# Reading a minibinder interface on a CdiA nuclease domain

The binder covers a mixed surface of the target: the face of an N-terminal helix, the edges of short strands, and loops where hydrophobic side chains lie among charged ones. The target is a tRNA nuclease CdiA C-terminal domain-containing protein from Flavobacteriaceae, possibly represented here by a single domain.

Target sequence: MRWSEQRAKDIENAIQATKKLNNTNVNNIGKITEGKVGEFVKSRKEVLGFGQKIEPNITDIDVSTLDEIIEVKTSFSAVKENQFDKFLNSKLDNFCNPEQKKVILYIDKPMSEATNTQLNMINRIKQKNVIVVNSLDELGKIIK

Starting design, a 76-residue minibinder that docks through two helices: NLKELAKEIKKFIDLLKKRNGKIQKSFHELLQAAKAAGLSESDIRALKRGFSEYQYQFFLFMRDLYRIYEEVKALM

The two are predicted to dock like this:
Amino acid sequence: MRWSEQRAKDIENAIQATKKLNNTNVNNIGKITEGKVGEFVKSRKEVLGFGQKIEPNITDIDVSTLDEIIEVKTSFSAVKENQFDKFLNSKLDNFCNPEQKKVILYIDKPMSEATNTQLNMINRIKQKNVIVVNSLDELGKIIK
Amino acid sequence: NLKELAKEIKKFIDLLKKRNGKIQKSFHELLQAAKAAGLSESDIRALKRGFSEYQYQFFLFMRDLYRIYEEVKALM
């Protein structure tokens, strides 16, 4: 099997594995949601990274293509304002977006469920040039 | 002994993380220089794809190192 074919197969297998997770176990909700986003993106373009998490300070990317880094959150409370700095600030020791990919925050909740404090935080994140979407329909409009 | 193995694995992991950080910054500078020199978009994308292949192999290796590190620690 060619090296690039093995990578694609590994990513497909990882996405399919999330479909087998028990959806009543709260510890799985994040991975299940990542799988839904990964599958959606893969239906439209090549996915180069899925579930690449080792430690917070090493490449911690939920879904990536050649053009996008997509961070997937299941709630507004899981969003941390400074978590995107490693993708945006090339002077950081943990900088991990040298390709200058588009940085997308996918939140699997409608914006109407956010508190005012959470909305203010989301607005500050947007000001850093992170694109925020709340649905696969919105995501589909910005990935090409 | 397992204590020494765990110590050496952690040391190697820390070295790889530090070196990788420098590689990320260097590749970022390379891409900026390539764009400033007027390389075609197709050449820029070829550089990005090649680097993406390196990053994936680095991720696989780091994942194995951390898994082995945790297994060694669990045996102690």

All structures and binding effects here come from a predictive model, not from measurement. Each round makes substitutions in the best binder so far, called the baseline, and is compared with it.

## 1. Lysine 25 to arginine

Lys25, in the binder's first helix, forms a salt bridge with target Asp93. With arginine, predicted binding is essentially unchanged, and the baseline stays. The bridge survives, suggesting that either positive side chain can serve.

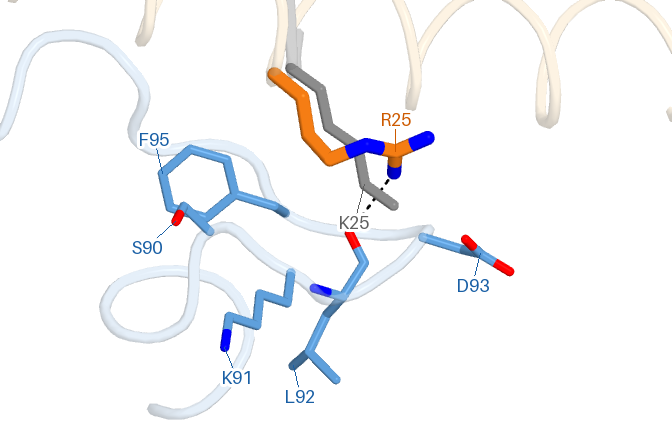
Lysine 25 to arginine near target Asp93, with the old side chain gray, the new one orange and target residues blue. These views use one predicted model apiece and draw its polar contacts as dashes; only those that persist from model to model count as bonds in the text.

## 2. Histidine 28 to phenylalanine

His28, also in the first helix, rests against target Ser90, Phe95, Pro98 and Gln100 and hydrogen-bonds to the Pro98 backbone. The variant is a better predicted binder and becomes the baseline.

Phe28 gives up the hydrogen bond but keeps the same neighbors. A nonpolar ring probably suits the target's phenylalanine and proline better, and costs less to take out of water.

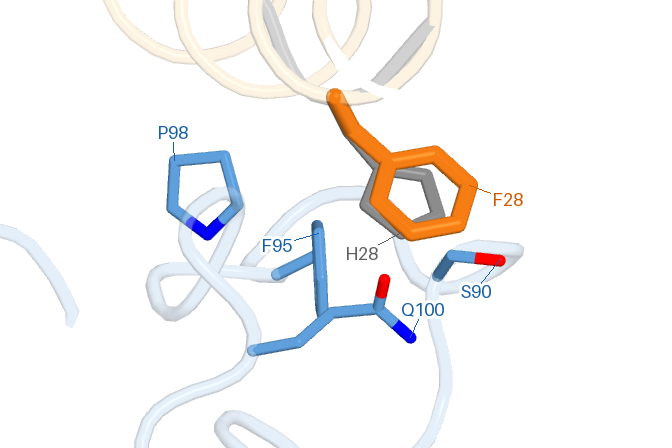
Histidine 28 to phenylalanine among target Ser90, Phe95, Pro98 and Gln100.

## 3. Arginine 49 to glutamine

In the second helix, Arg49 pairs with target Glu46 but also lies near the positive target Arg7. The substitution makes little predicted difference and is not kept. Gln49 only grazes the surface, so losing an attraction and a repulsion together may roughly cancel.

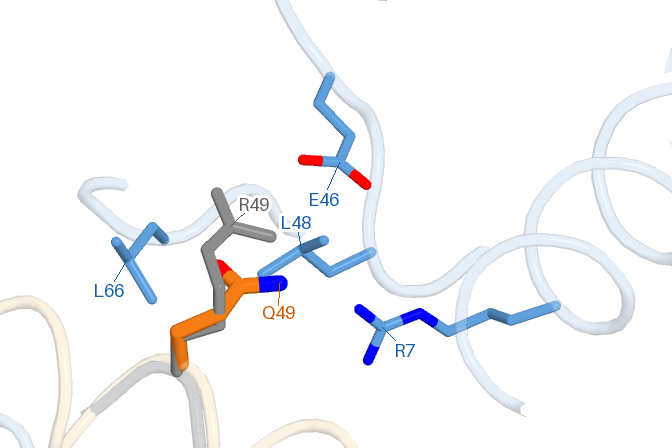
Arginine 49 to glutamine near target Arg7 and Glu46.

## 4. Lysine 17 to valine and phenylalanine 59 to tyrosine

Lys17, in the first helix, makes a salt bridge with target Glu55 and leans on Ile58. Phe59, in the second, lies on target Gln52, Ile54 and Thr59. The pair is predicted to improve binding, and both substitutions enter the baseline.

Val17 loses the bridge but still meets Ile58, while Tyr59 keeps its predecessor's partners. Binder Arg63 and Tyr66 gain contact with target Ile54 and Ile58, respectively. Closer packing on these hydrophobic strand residues may be the benefit, but this round cannot separate the two substitutions.

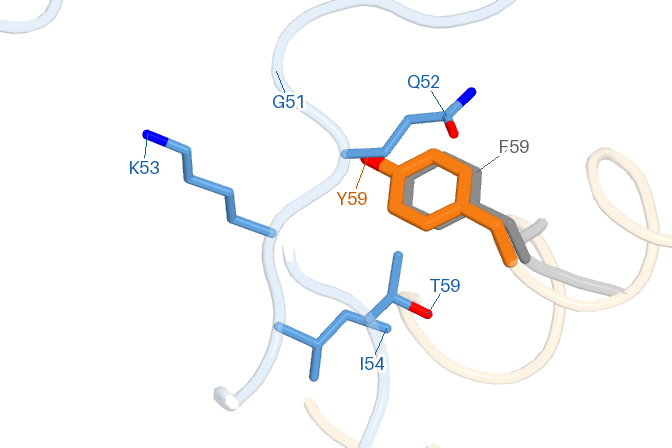
Phenylalanine 59 to tyrosine against target Gln52, Ile54 and Thr59.

## 5. Arginine 63 to lysine

Arg63, in the second helix, lies against target Ile54. The lysine variant is predicted to bind more weakly and is dropped.

Lys63 retains both the charge and the Ile54 contact, although binder Tyr59 loses touch with target Thr59. Arginine's broad, flat end may support the local packing better, but the contacts explain little.

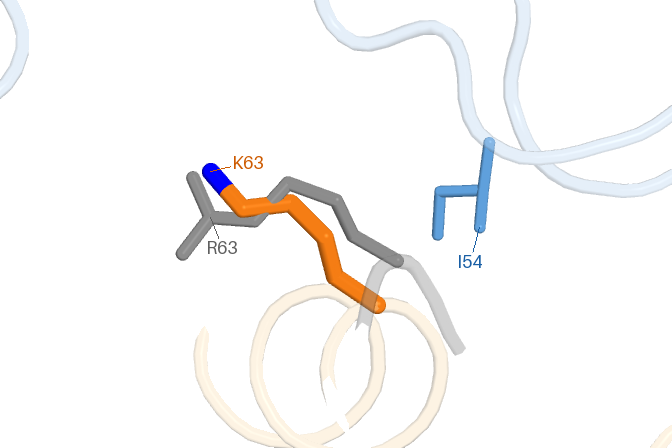
Arginine 63 to lysine beside target Ile54.

## 6. Phenylalanine 28 to leucine and lysine 48 to arginine

Phe28 sits among target Ser90, Phe95, Pro98 and Gln100. Lys48, in the second helix, lies along target Glu99 and hydrogen-bonds to its backbone. This combination is a poorer predicted binder, so neither substitution is kept.

Leu28 no longer reaches Ser90 or Phe95, while Arg48 gains salt bridges to target Asp67 and Glu99. The lost ring is a plausible cause, though neither substitution is tested alone.

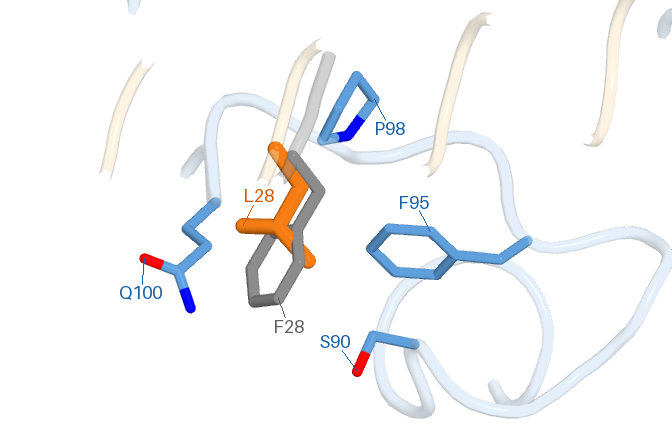
Phenylalanine 28 to leucine near target Ser90, Phe95, Pro98 and Gln100.

## 7. Arginine 63 to glutamine

The baseline still has Arg63 resting on target Ile54. Glutamine is predicted to impair binding, and arginine stays.

Gln63 leaves Ile54 and only brushes target Lys53. Binder Tyr59 again loses target Thr59, and Tyr66 loses Ile58. Since lysine also falls short, arginine's length and shape probably matter beyond its charge.

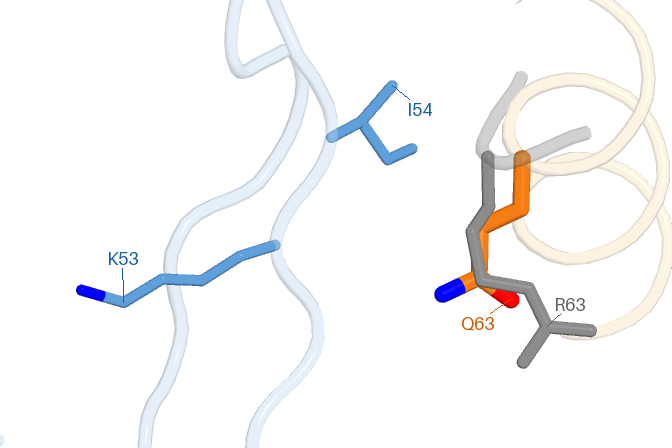
Arginine 63 to glutamine near target Lys53 and Ile54.

## 8. Tyrosine 59 to phenylalanine

Tyr59 covers target Gln52, Ile54 and Thr59, and this substitution reverses half of round 4. The two designs are about level by the score, so tyrosine remains.

Phenylalanine makes the same contacts. The hydroxyl therefore seems dispensable, which points to Val17 as the likelier source of the earlier gain.

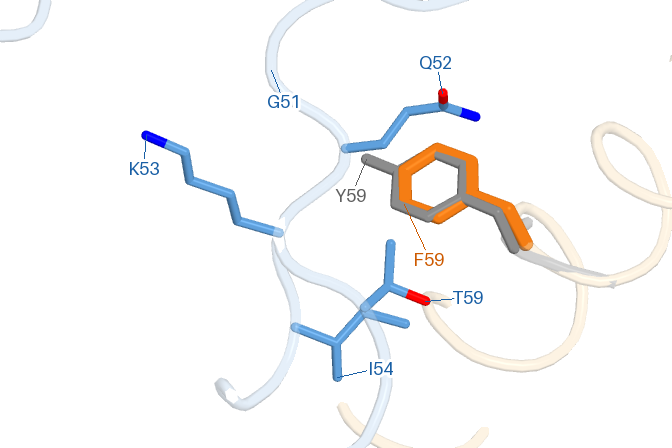
Tyrosine 59 to phenylalanine against target Gln52, Ile54 and Thr59.

## 9. Glutamate 53 to leucine

Glu53, in the second helix, makes only glancing contact with target Trp3 and Arg7. With leucine, the design is predicted to bind more tightly, and it takes over as the baseline.

Leu53 settles against Trp3, Ser4 and Arg7 on the target's N-terminal helix. A tryptophan ring and an arginine's hydrocarbon stem offer nonpolar surface, which leucine likely covers better than a charged carboxylate does.

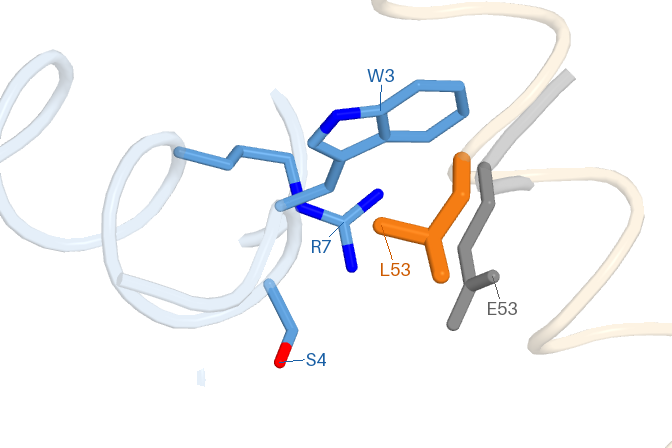
Glutamate 53 to leucine beside target Trp3, Ser4 and Arg7.

## 10. Lysine 25 to histidine and tyrosine 59 to arginine

Lys25 pairs with target Asp93 and hydrogen-bonds to the backbone of Lys91 and Leu92. Tyr59 lies over target Gln52, Ile54 and Thr59. The result is inferior by the score and is set aside.

His25 finds backbone hydrogen bonds and touches target Phe95, but loses the salt bridge. Arg59 hydrogen-bonds to Gln52 but leaves Thr59, and binder Arg63 comes off Ile54. The missing charge, the missing ring or both could be responsible.

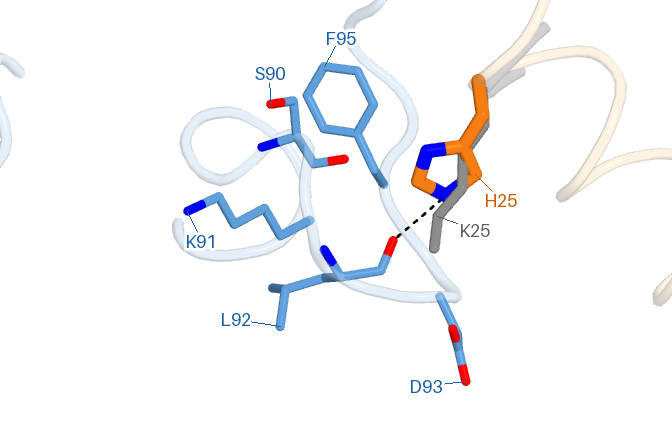
Lysine 25 to histidine near target Ser90, Leu92, Asp93 and Phe95.

## 11. Serine 52 to aspartate

Ser52, in the second helix, hydrogen-bonds to target Arg7 through both side chain and backbone. The aspartate variant is expected to be a weaker binder and is not adopted.

Asp52 forms salt bridges with target Arg7 and Lys101, but sits near the negative Glu99, and binder Leu53 loses contact with target Ser4 and Arg7. Repulsion and disturbed packing probably outweigh the new ion pairs.

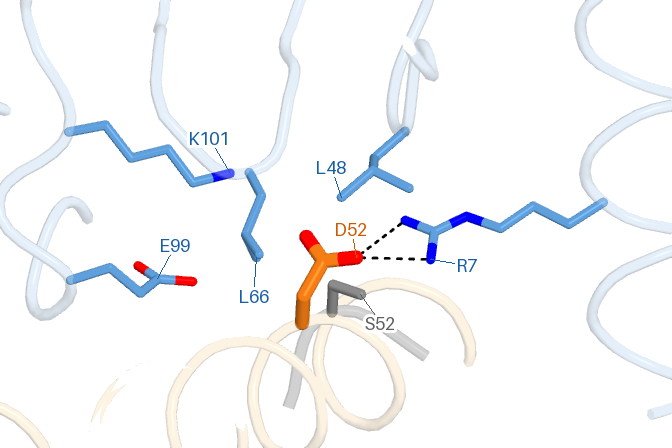
Serine 52 to aspartate among target Arg7, Glu99 and Lys101.

## 12. Phenylalanine 51 to methionine

Phe51, in the second helix, contacts target Pro98. Predicted binding hardly moves with methionine, and the baseline stands. Met51 leaves Pro98 and just skims target Glu99. The ring may be dispensable because binder Gln24, Phe27 and Phe28 also cover that proline.

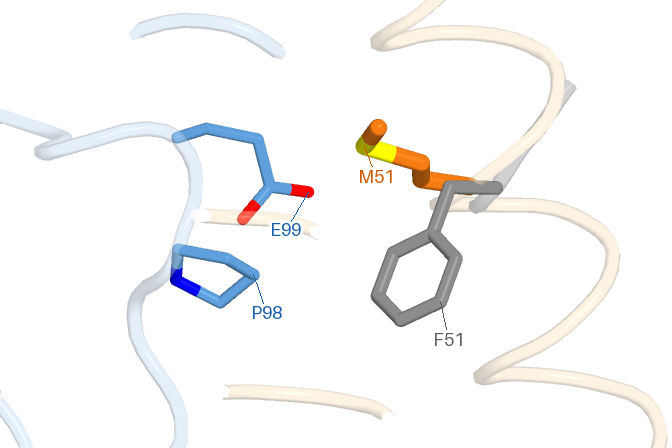
Phenylalanine 51 to methionine near target Pro98 and Glu99.

## 13. Lysine 35 to glutamate

Lys35, in the first helix, scarcely reaches target Gln100. Reversing its charge leaves predicted binding much the same, so lysine is retained. Glu35 has no persistent target contact, as fits a position at the edge of the interface.

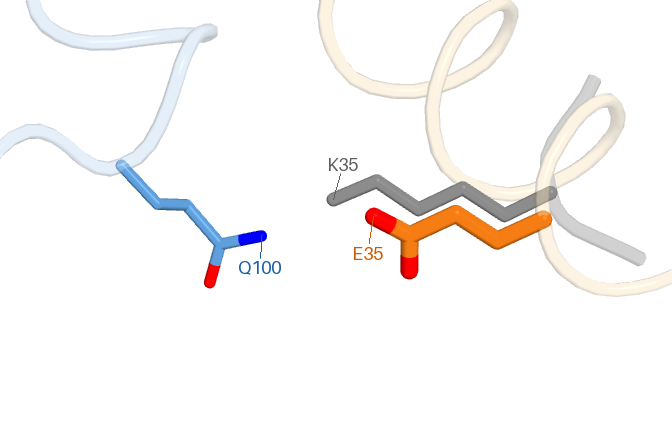
Lysine 35 to glutamate near target Gln100.

## 14. Valine 17 to phenylalanine and lysine 25 to tryptophan

In the present baseline, Val17 only lightly touches target Asn57 and Ile58, while Lys25 binds Asp93 and the adjoining target backbone. The double variant is a far poorer predicted binder and is discarded.

Phe17 lies against Ile58, but binder Met62 loses that contact. Trp25 gives up the salt bridge and backbone hydrogen bonds, merely brushing target Ser90. Losing these polar links fits round 10, although bulk at position 17 may also contribute.

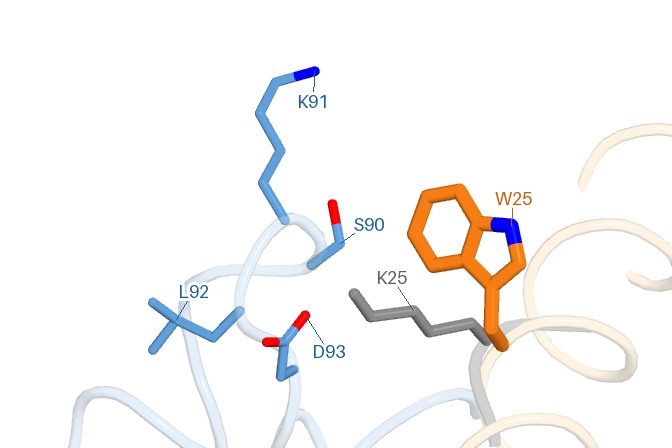
Lysine 25 to tryptophan beside target Ser90, Lys91, Leu92 and Asp93.

## 15. Lysine 48 to phenylalanine

Lys48 lies along target Glu99. Phenylalanine is predicted to impair binding severely, so lysine remains.

Phe48 touches Glu99 and also target Leu66, so lost contact is not the explanation. More likely, a rigid, uncharged ring is a poor partner for the nearby acidic Asp67 and Glu99 of the target.

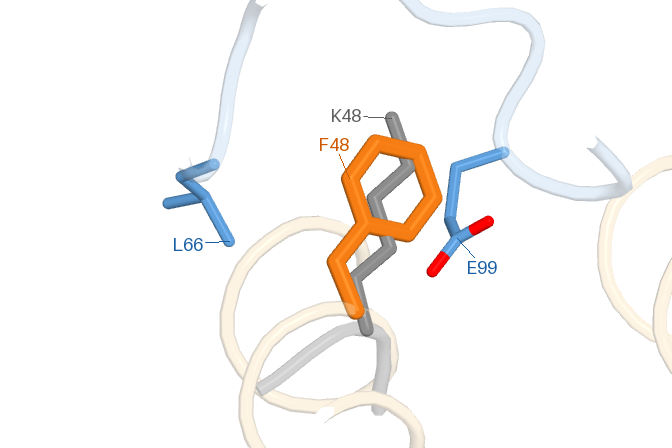
Lysine 48 to phenylalanine near target Leu66 and Glu99.

## 16. Leucine 53 to isoleucine

Leu53 rests on target Trp3, Ser4 and Arg7. Isoleucine is expected to bind about equally well, and leucine stays. Ile53 loses Arg7 but keeps Trp3 and Ser4, suggesting that nonpolar cover there matters more than exact shape.

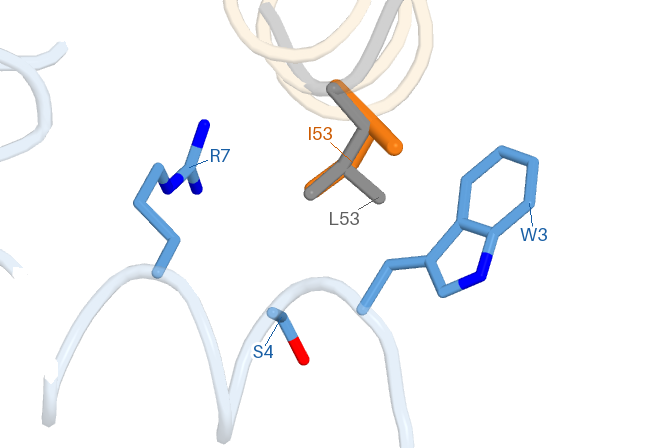
Leucine 53 to isoleucine beside target Trp3, Ser4 and Arg7.

## What this target wants from a binder

The best design is the baseline from round 9, carrying Val17, Phe28, Leu53 and Tyr59. It is a far better predicted binder than the start, with a confidently modelled interface.

Final design: NLKELAKEIKKFIDLLVKRNGKIQKSFFELLQAAKAAGLSESDIRALKRGFSLYQYQFYLFMRDLYRIYEEVKALM

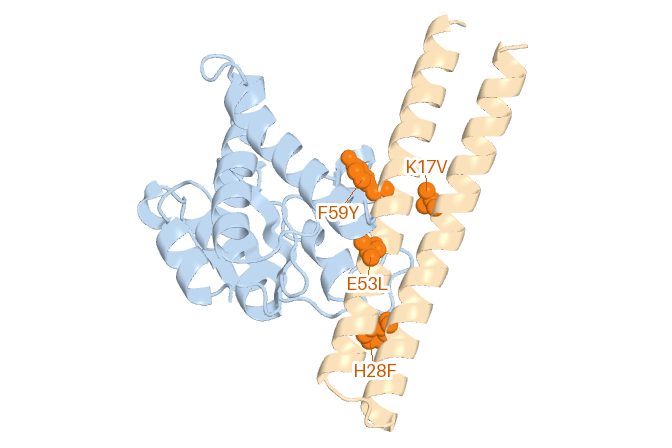
The final complex, with the target pale blue, the binder pale orange and side chains that differ from the start as orange spheres.

The predictions favor nonpolar cover in three places. Binder position 28 does best with phenylalanine against target Phe95 and Pro98, and position 53 with leucine or isoleucine against target Trp3. Around target Ile54 and Ile58, they favor arginine at binder position 63 and, less certainly, an aromatic ring at 59 and valine at 17.

Among the binder's polar residues, they favor lysine or arginine at 25 facing target Asp93, lysine at 48 beside target Glu99, and serine at 52 beside target Arg7. Positions 35, 49 and 51 tolerate the substitutions tried, while binder Arg45, Tyr56 and Tyr66 make interface contacts but are untested.

The predictions argue against phenylalanine at 48, aspartate at 52, lysine or glutamine at 63 and, on evidence from paired substitutions only, removing the charge at 25. Extra salt bridges alone do not secure a predicted gain on this surface.